Researcher: The binder covers a mostly helical surface of the zinc uptake regulation protein from Gammaproteobacteria, where leucines and valines lie among threonines and glutamates. It is a 65-residue minibinder with two helices.

Target: MTYHAQKDSVRNLSMTTQKVERVITHAKDRCMQSGARLTPKRETLLALLVTADKPLSPYELVDQYNATTDARMPANSAYRILDFLVGIDLVHKLRSVNKYIACSHITCDHDHAIPQFLICRECSRVNEIMVDEALIKALHNSVADAGYSLMNSHLEIDCLCDRCTK

Starting binder: NNNNDGPLPKPVYLVGRWYSLREMRRLRRALKRAKSARERREIRALIREVERYLRRIERRYRRSQ

Predicted structure:
Amino acid sequence: MTYHAQKDSVRNLSMTTQKVERVITHAKDRCMQSGARLTPKRETLLALLVTADKPLSPYELVDQYNATTDARMPANSAYRILDFLVGIDLVHKLRSVNKYIACSHITCDHDHAIPQFLICRECSRVNEIMVDEALIKALHNSVADAGYSLMNSHLEIDCLCDRCTK
Amino acid sequence: NNNNDGPLPKPVYLVGRWYSLREMRRLRRALKRAKSARERREIRALIREVERYLRRIERRYRRSQ
Repeated sequence: MTYHAQKDSVRNLSMTTQKVERVITHAKDRCMQSGARLTPKRETLLALLVTADKPLSPYELVDQYNATTDARMPANSAYRILDFLVGIDLVHKLRSVNKYIACSHITCDHDHAIPQFLICRECSRVNEIMVDEALIKALHNSVADAGYSLMNSHLEIDCLCDRCTK
Repeated sequence: NNNNDGPLPKPVYLVGRWYSLREMRRLRRALKRAKSARERREIRALIREVERYLRRIERRYRRSQ
């Protein structure tokens, strides 16, 4: 790791903590509005996903949880918590890679924009972009013309990021 | 003003602590491999930054106890 990369990583610690605090506060409010509770275990897994610089598998998440808390979370508990976090839109499951990522828009009200996920095949970097409703509607219409109903409002798109296309 | 003196929830503290300790390990390995006095001085400065941050989040967490 070069000096510049080391310096950037150190500077990000404070900024990352502030982001996690805002996300947890908003997530608690969203849970209360839906009659659910953001338990300490749910908070910790969400905090780990927000802090991560890439999508995490359930196993990677359990390993980080156990290292962070000096605990032994069973894998089935991690799956149940992830199902809860996905079900309340705090976390997205990336089905193509069987990994989870925190929603990048937890702290904003984006009811009309539909996130799409760009996944780099080379480095596994994931970006979330918002796509105009008109484009999504056109996709739905094309799918319907073929005799199918689109089940998900978001897509996972295999790409090469700028770093990997050089 | 961005004063971070408010209470720090346990999950936020634990995650921040874990990442800080991971970063500390990376920096200490880099210090062992450093070849020049300038490089060592720069790495030691980064270590001090991580140590200050870690103490700050620990103080915030203890206040919320």

How should I read the outcomes?

Modeller: Every structure and every verdict on binding is computed, not measured. Each variant is made from the incumbent, the best design so far, and compared with it. Changes are always in the binder.

Researcher: W18G removes a tryptophan in the first helix that rests on target Q64, A67 and T68. What happens?

Modeller: Predicted binding is unchanged. Glycine only grazes target T68. Binder Y19 trades its hydrogen bond to target Q64 for contact with target L13, and binder L46 leaves target Y3. The large ring appears dispensable, but a tie leaves the incumbent in place.

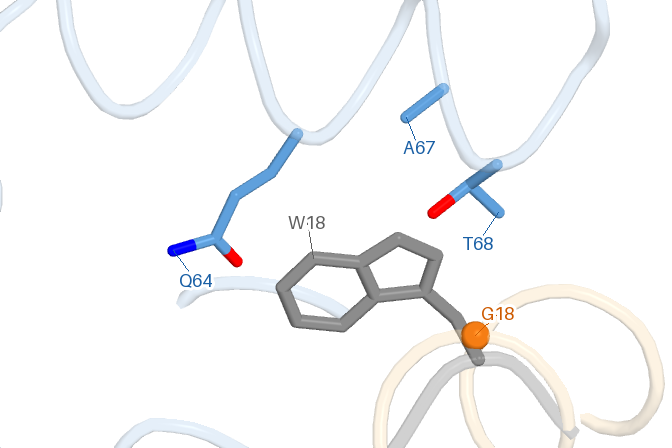
W18G beside target Q64, A67 and T68, with the old side chain gray, the new one orange and target residues blue. Only one of the repeated predictions is pictured each time, with dashes for its possible hydrogen bonds; the text counts only contacts that most of the models share.

Researcher: In the second helix, binder L46 lies against target Y3, Q6, K7 and V10. What about L46P?

Modeller: It leaves predicted binding unchanged. Proline keeps only target Q6 and usually strains a helix, so the contacts don't explain this tolerance.

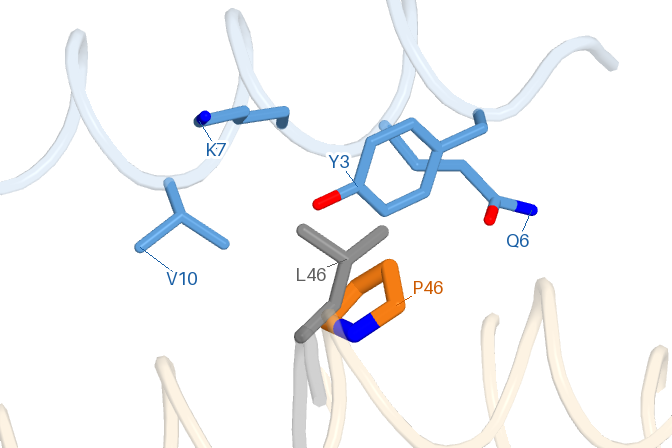
L46P with target Y3, Q6, K7 and V10.

Researcher: And N4S, in the binder's opening loop, where asparagine has no lasting contact with the target?

Modeller: Predicted binding is unchanged. Serine finds no stable partner either, which probably makes these two polar residues interchangeable here.

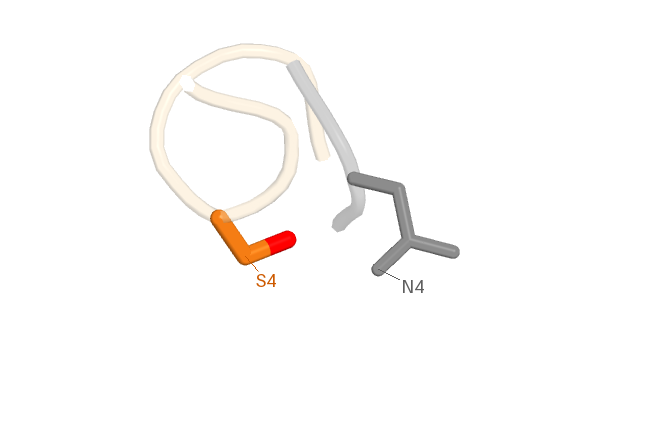
N4S, with the old binder laid onto the new pose and no target residue near enough to draw.

Researcher: L8I alters a loop leucine that leans on target E21. Does it matter?

Modeller: Predicted binding stays unchanged. Isoleucine, which branches nearer the backbone, just brushes target T17, suggesting the original contact contributes little.

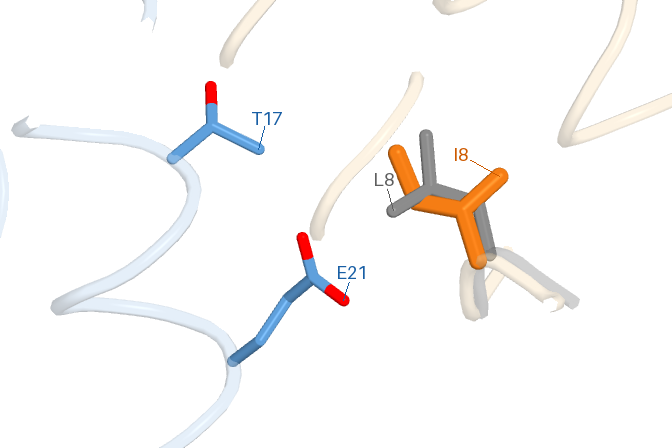
L8I near target T17 and E21.

Researcher: Binder E23, in the first helix, hydrogen-bonds to target S9. What does E23N do?

Modeller: There is no change in predicted binding. Asparagine keeps that bond, so the charge seems unnecessary. Elsewhere, binder W18 loses target T68 and binder L46 loses target Y3.

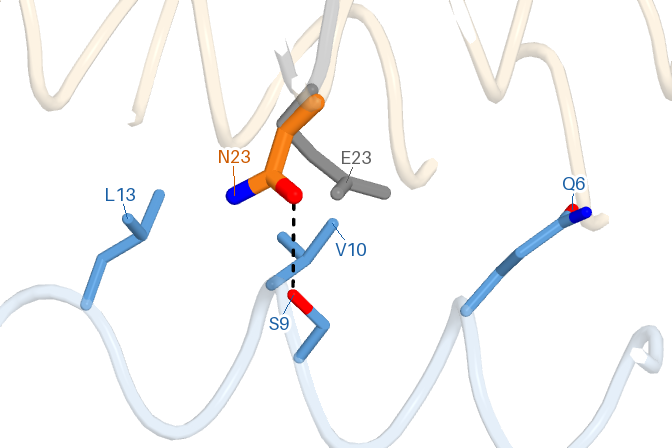
E23N among target Q6, S9, V10 and L13.

Researcher: W18G/Y19K removes the tryptophan on target Q64, A67 and T68, plus the neighbouring tyrosine, which touches target T51 and hydrogen-bonds to Q64. The result?

Modeller: Predicted binding is again unchanged. Glycine has no persistent contact, lysine lies against target L13, and binder E23 adds packing with target S9. Neither ring looks essential, though the new contacts may compensate.

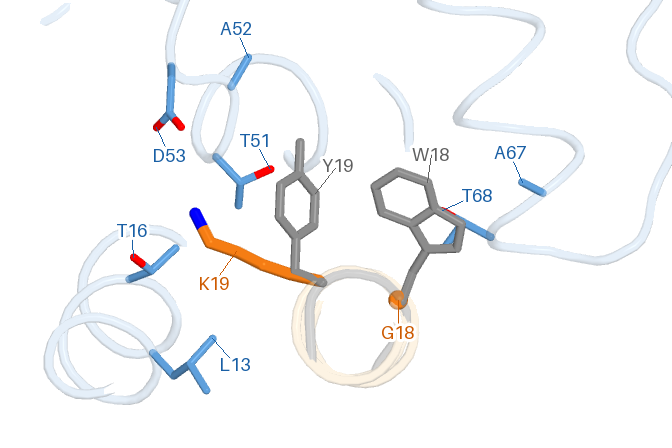
W18G/Y19K with target L13, T16, T51, A67 and T68.

Researcher: What about V15L/I43Q? Binder V15, in the first helix, sits against target A47, L48 and T51, while binder I43, in the second, skims target Q6.

Modeller: Predicted binding is greatly reduced, and the binder has no reliable placement. Leucine may be too large for the spot valine fills, or glutamine may disturb packing between the binder's helices. Neither change is tried alone, so the cause stays open.

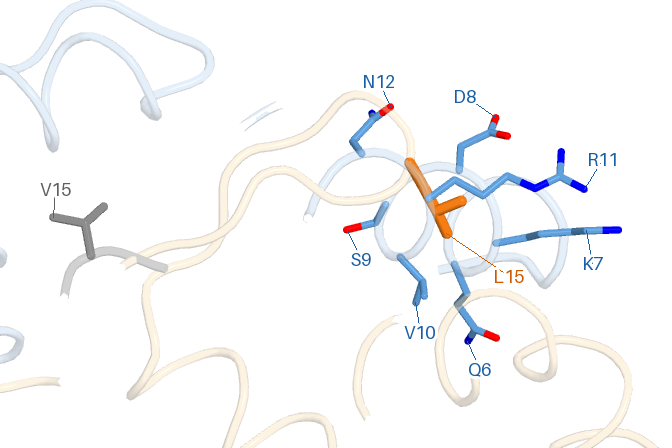
V15L, with the variant laid onto the earlier design's pose and target Q6 through N12 drawn.

Researcher: Y19H replaces the tyrosine that meets target T51 and Q64 with a smaller ring. How does it fare?

Modeller: Predicted binding holds level. Histidine both touches and hydrogen-bonds to target T51, plausibly exchanging one polar contact for another of similar worth.

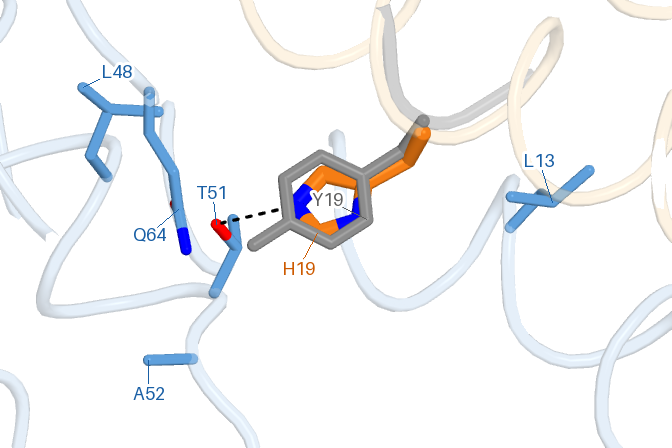
Y19H with target L13, L48, T51 and Q64.

Researcher: Binder R60, in the second helix, forms a salt bridge with target E21. What follows from R60D?

Modeller: Predicted binding is reduced, and no dependable bound arrangement emerges. Aspartate is short and negative, so it likely both forfeits the bridge and repels the glutamate.

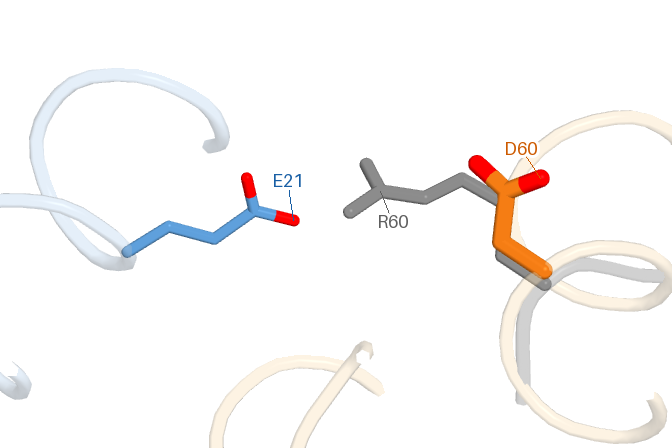
R60D with target E21.

Researcher: L46S returns to the leucine covering target Y3, Q6, K7 and V10. What does serine do?

Modeller: Predicted binding is unchanged, although serine hardly reaches target Q6. Together with proline, this suggests that the leucine's broad contact adds little.

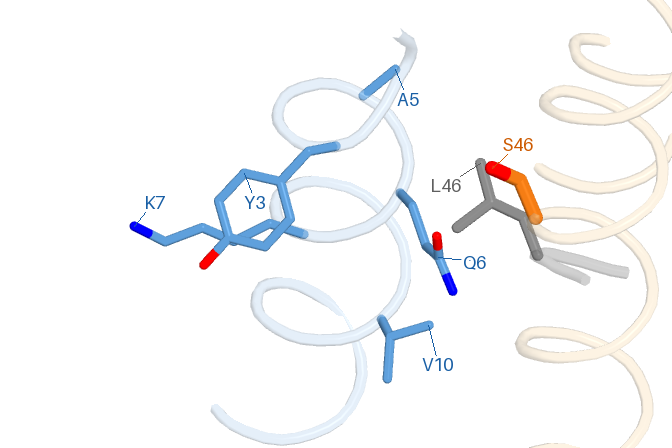
L46S near target Y3, Q6, K7 and V10.

Researcher: And W18Q, at the tryptophan on target Q64, A67 and T68?

Modeller: That also leaves predicted binding unchanged. Glutamine retains target A67 and T68, but since glycine does equally well, the position seems simply permissive. The starting design remains the incumbent.

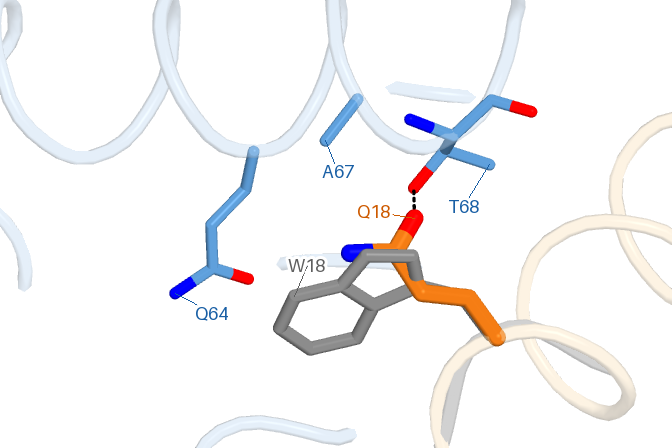
W18Q beside target Q64, A67 and T68.

Researcher: Binder Y53, in the second helix, rests on target L13 and S14, and hydrogen-bonds to target T17 and the L13 backbone. What happens when Y53F removes its hydroxyl?

Modeller: Predicted binding is improved, and this variant becomes the incumbent. Phenylalanine gives up both hydrogen bonds and settles against target L13, S14 and T17. Perhaps those bonds do not repay the cost of stripping water from the hydroxyl.

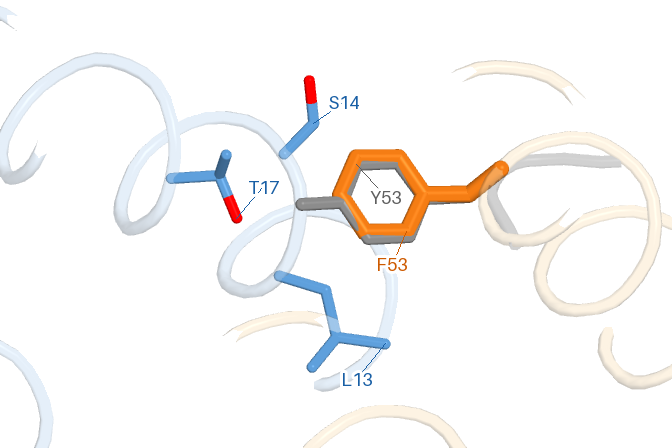
Y53F with target L13, S14 and T17.

Researcher: In this incumbent, binder N4 in the loop grazes target E21. What about N4D?

Modeller: Predicted binding is unchanged. Aspartate makes a hydrogen bond to target Q18, but such a bond from a loop probably gains little over bonding with water.

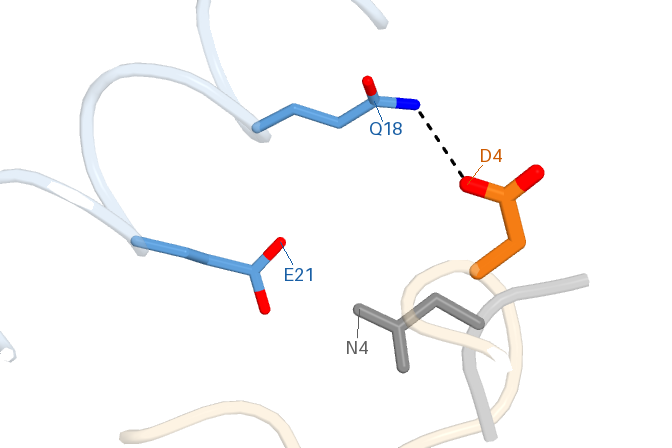
N4D near target Q18 and E21.

Researcher: R26N/R60Y replaces two arginines. Binder R26, in the first helix, lightly touches target M1, and binder R60 pairs with target E21. What is the outcome?

Modeller: Predicted binding is sharply reduced. Asparagine only skims target Q6, and tyrosine holds no regular contact. Binder E42 gains a hydrogen bond to target Y3, but binder E23 loses target L13 and binder L46 loses target Y3 and Q6. The missing salt bridge is a plausible cause, in line with R60D, though R26N may contribute.

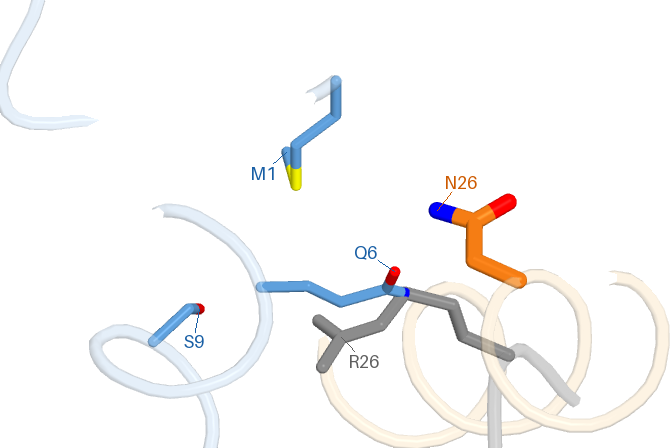
R26N with target M1, Q6 and S9.

Researcher: P9S/Y19L changes a loop proline that brushes target E43, along with the tyrosine on target T51 and Q64. How does that go?

Modeller: Predicted binding is improved, so both changes join Y53F in the incumbent. The new serine hydrogen-bonds to target E43, and leucine keeps target T51 without the bond to Q64. Binder P11, V12 and E23 gain packing with target P40, I24 and S9 respectively, while binder V15 loses target T51 and binder E23 loses target L13. Serine may anchor the loop, and leucine may suit the threonine's methyl group, but their effects can't be separated.

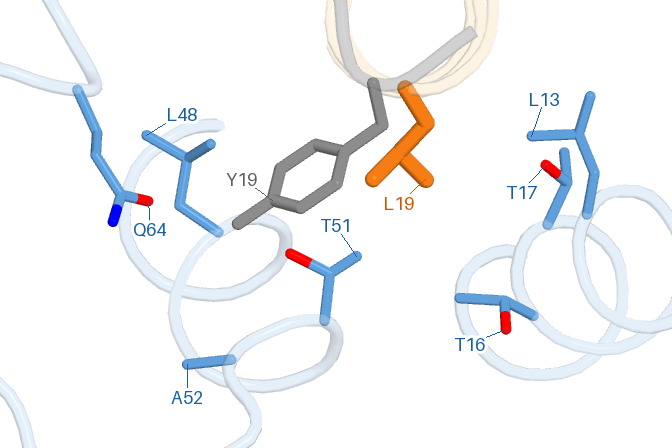
Y19L among target L13, L48, T51 and Q64.

Researcher: What of I43L, at the second-helix isoleucine that just reaches target Q6?

Modeller: No change in predicted binding results. Leucine makes the same glancing contact, and its similar size and hydrophobicity probably preserve the local structure.

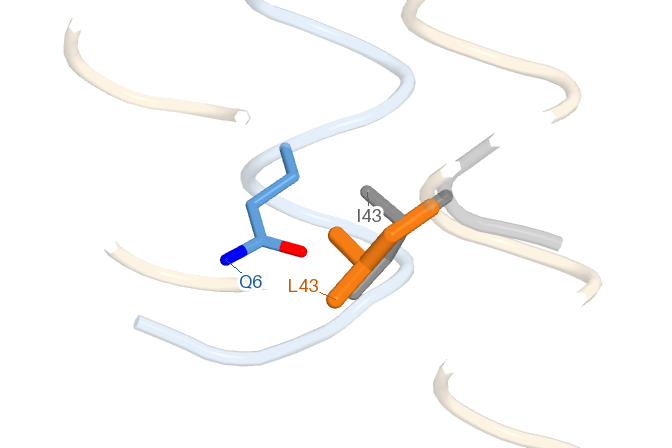
I43L beside target Q6.

Researcher: F53T takes away the ring lying on target L13, S14 and T17. What then?

Modeller: Predicted binding is unchanged, so phenylalanine stays. Threonine has no sustained contact, while binder E23 regains target L13. The gain from Y53F may therefore owe more to removing tyrosine's hydroxyl from the interface than to packing by the ring.

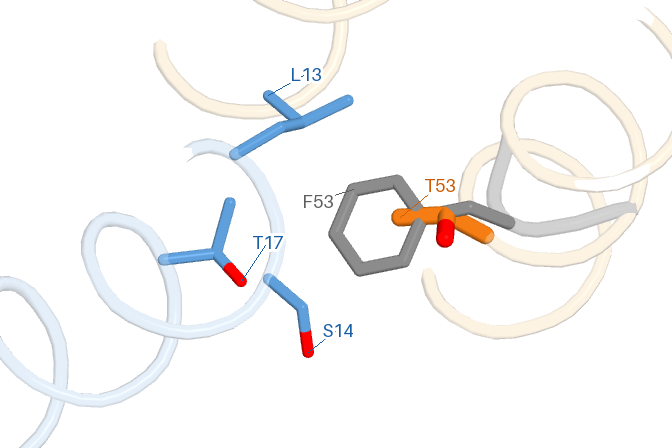
F53T with target L13, S14 and T17.

Researcher: Binder G16, in the first helix, scarcely meets target T17. What does G16M do?

Modeller: Predicted binding is improved, and the change is kept. Methionine lies across target L13, T16 and T17, although binder V12 loses target I24 and binder E23 loses packing with target S9 and V10. The flexible, nonpolar side chain likely fills space that glycine leaves empty, and it may also steady the helix.

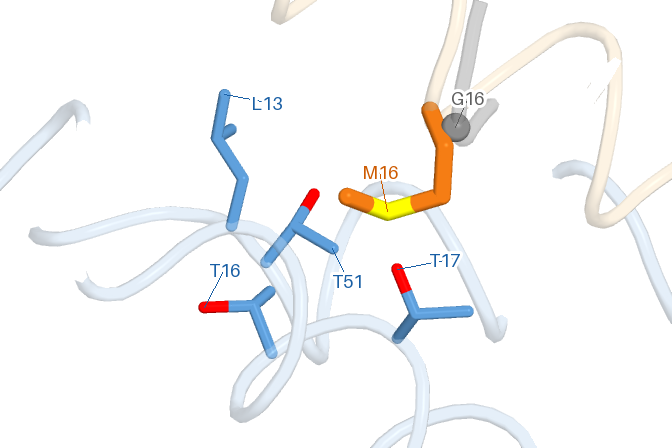
G16M among target L13, T16, T17 and T51.

Researcher: Which design is best overall?

Modeller: The one carrying P9S/G16M/Y19L/Y53F, whose predicted binding is greatly improved over the start and whose interface is modelled with confidence.

Final binder: NNNNDGPLSKPVYLVMRWLSLREMRRLRRALKRAKSARERREIRALIREVERFLRRIERRYRRSQ

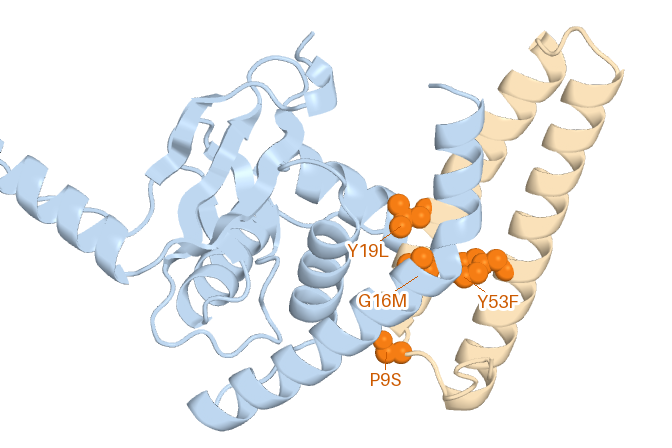
The final complex, with the target pale blue, the binder pale orange and side chains that differ from the start as orange spheres.

Researcher: So what does this target want from a binder?

Modeller: The predictions favor a nonpolar face on the first helix. Binder P11 covers target P40, E43 and T44, binder V12 meets target V20, and binder V15 sits on target A47 and L48. Methionine at binder position 16 extends that face over target L13, T16 and T17. Serine at 9, bonding to target E43, and leucine at 19, on target T51, are favored as a pair.

On the second helix, the predictions favor arginine at 60, opposite target E21, and phenylalanine over tyrosine at 53, where threonine also serves. Binder positions 18 and 46 touch broad patches yet accept much smaller residues, so contact alone is a poor guide to importance. Avoid an acidic residue at 60, and avoid the combinations R26N/R60Y and V15L/I43Q, which cost the most predicted binding.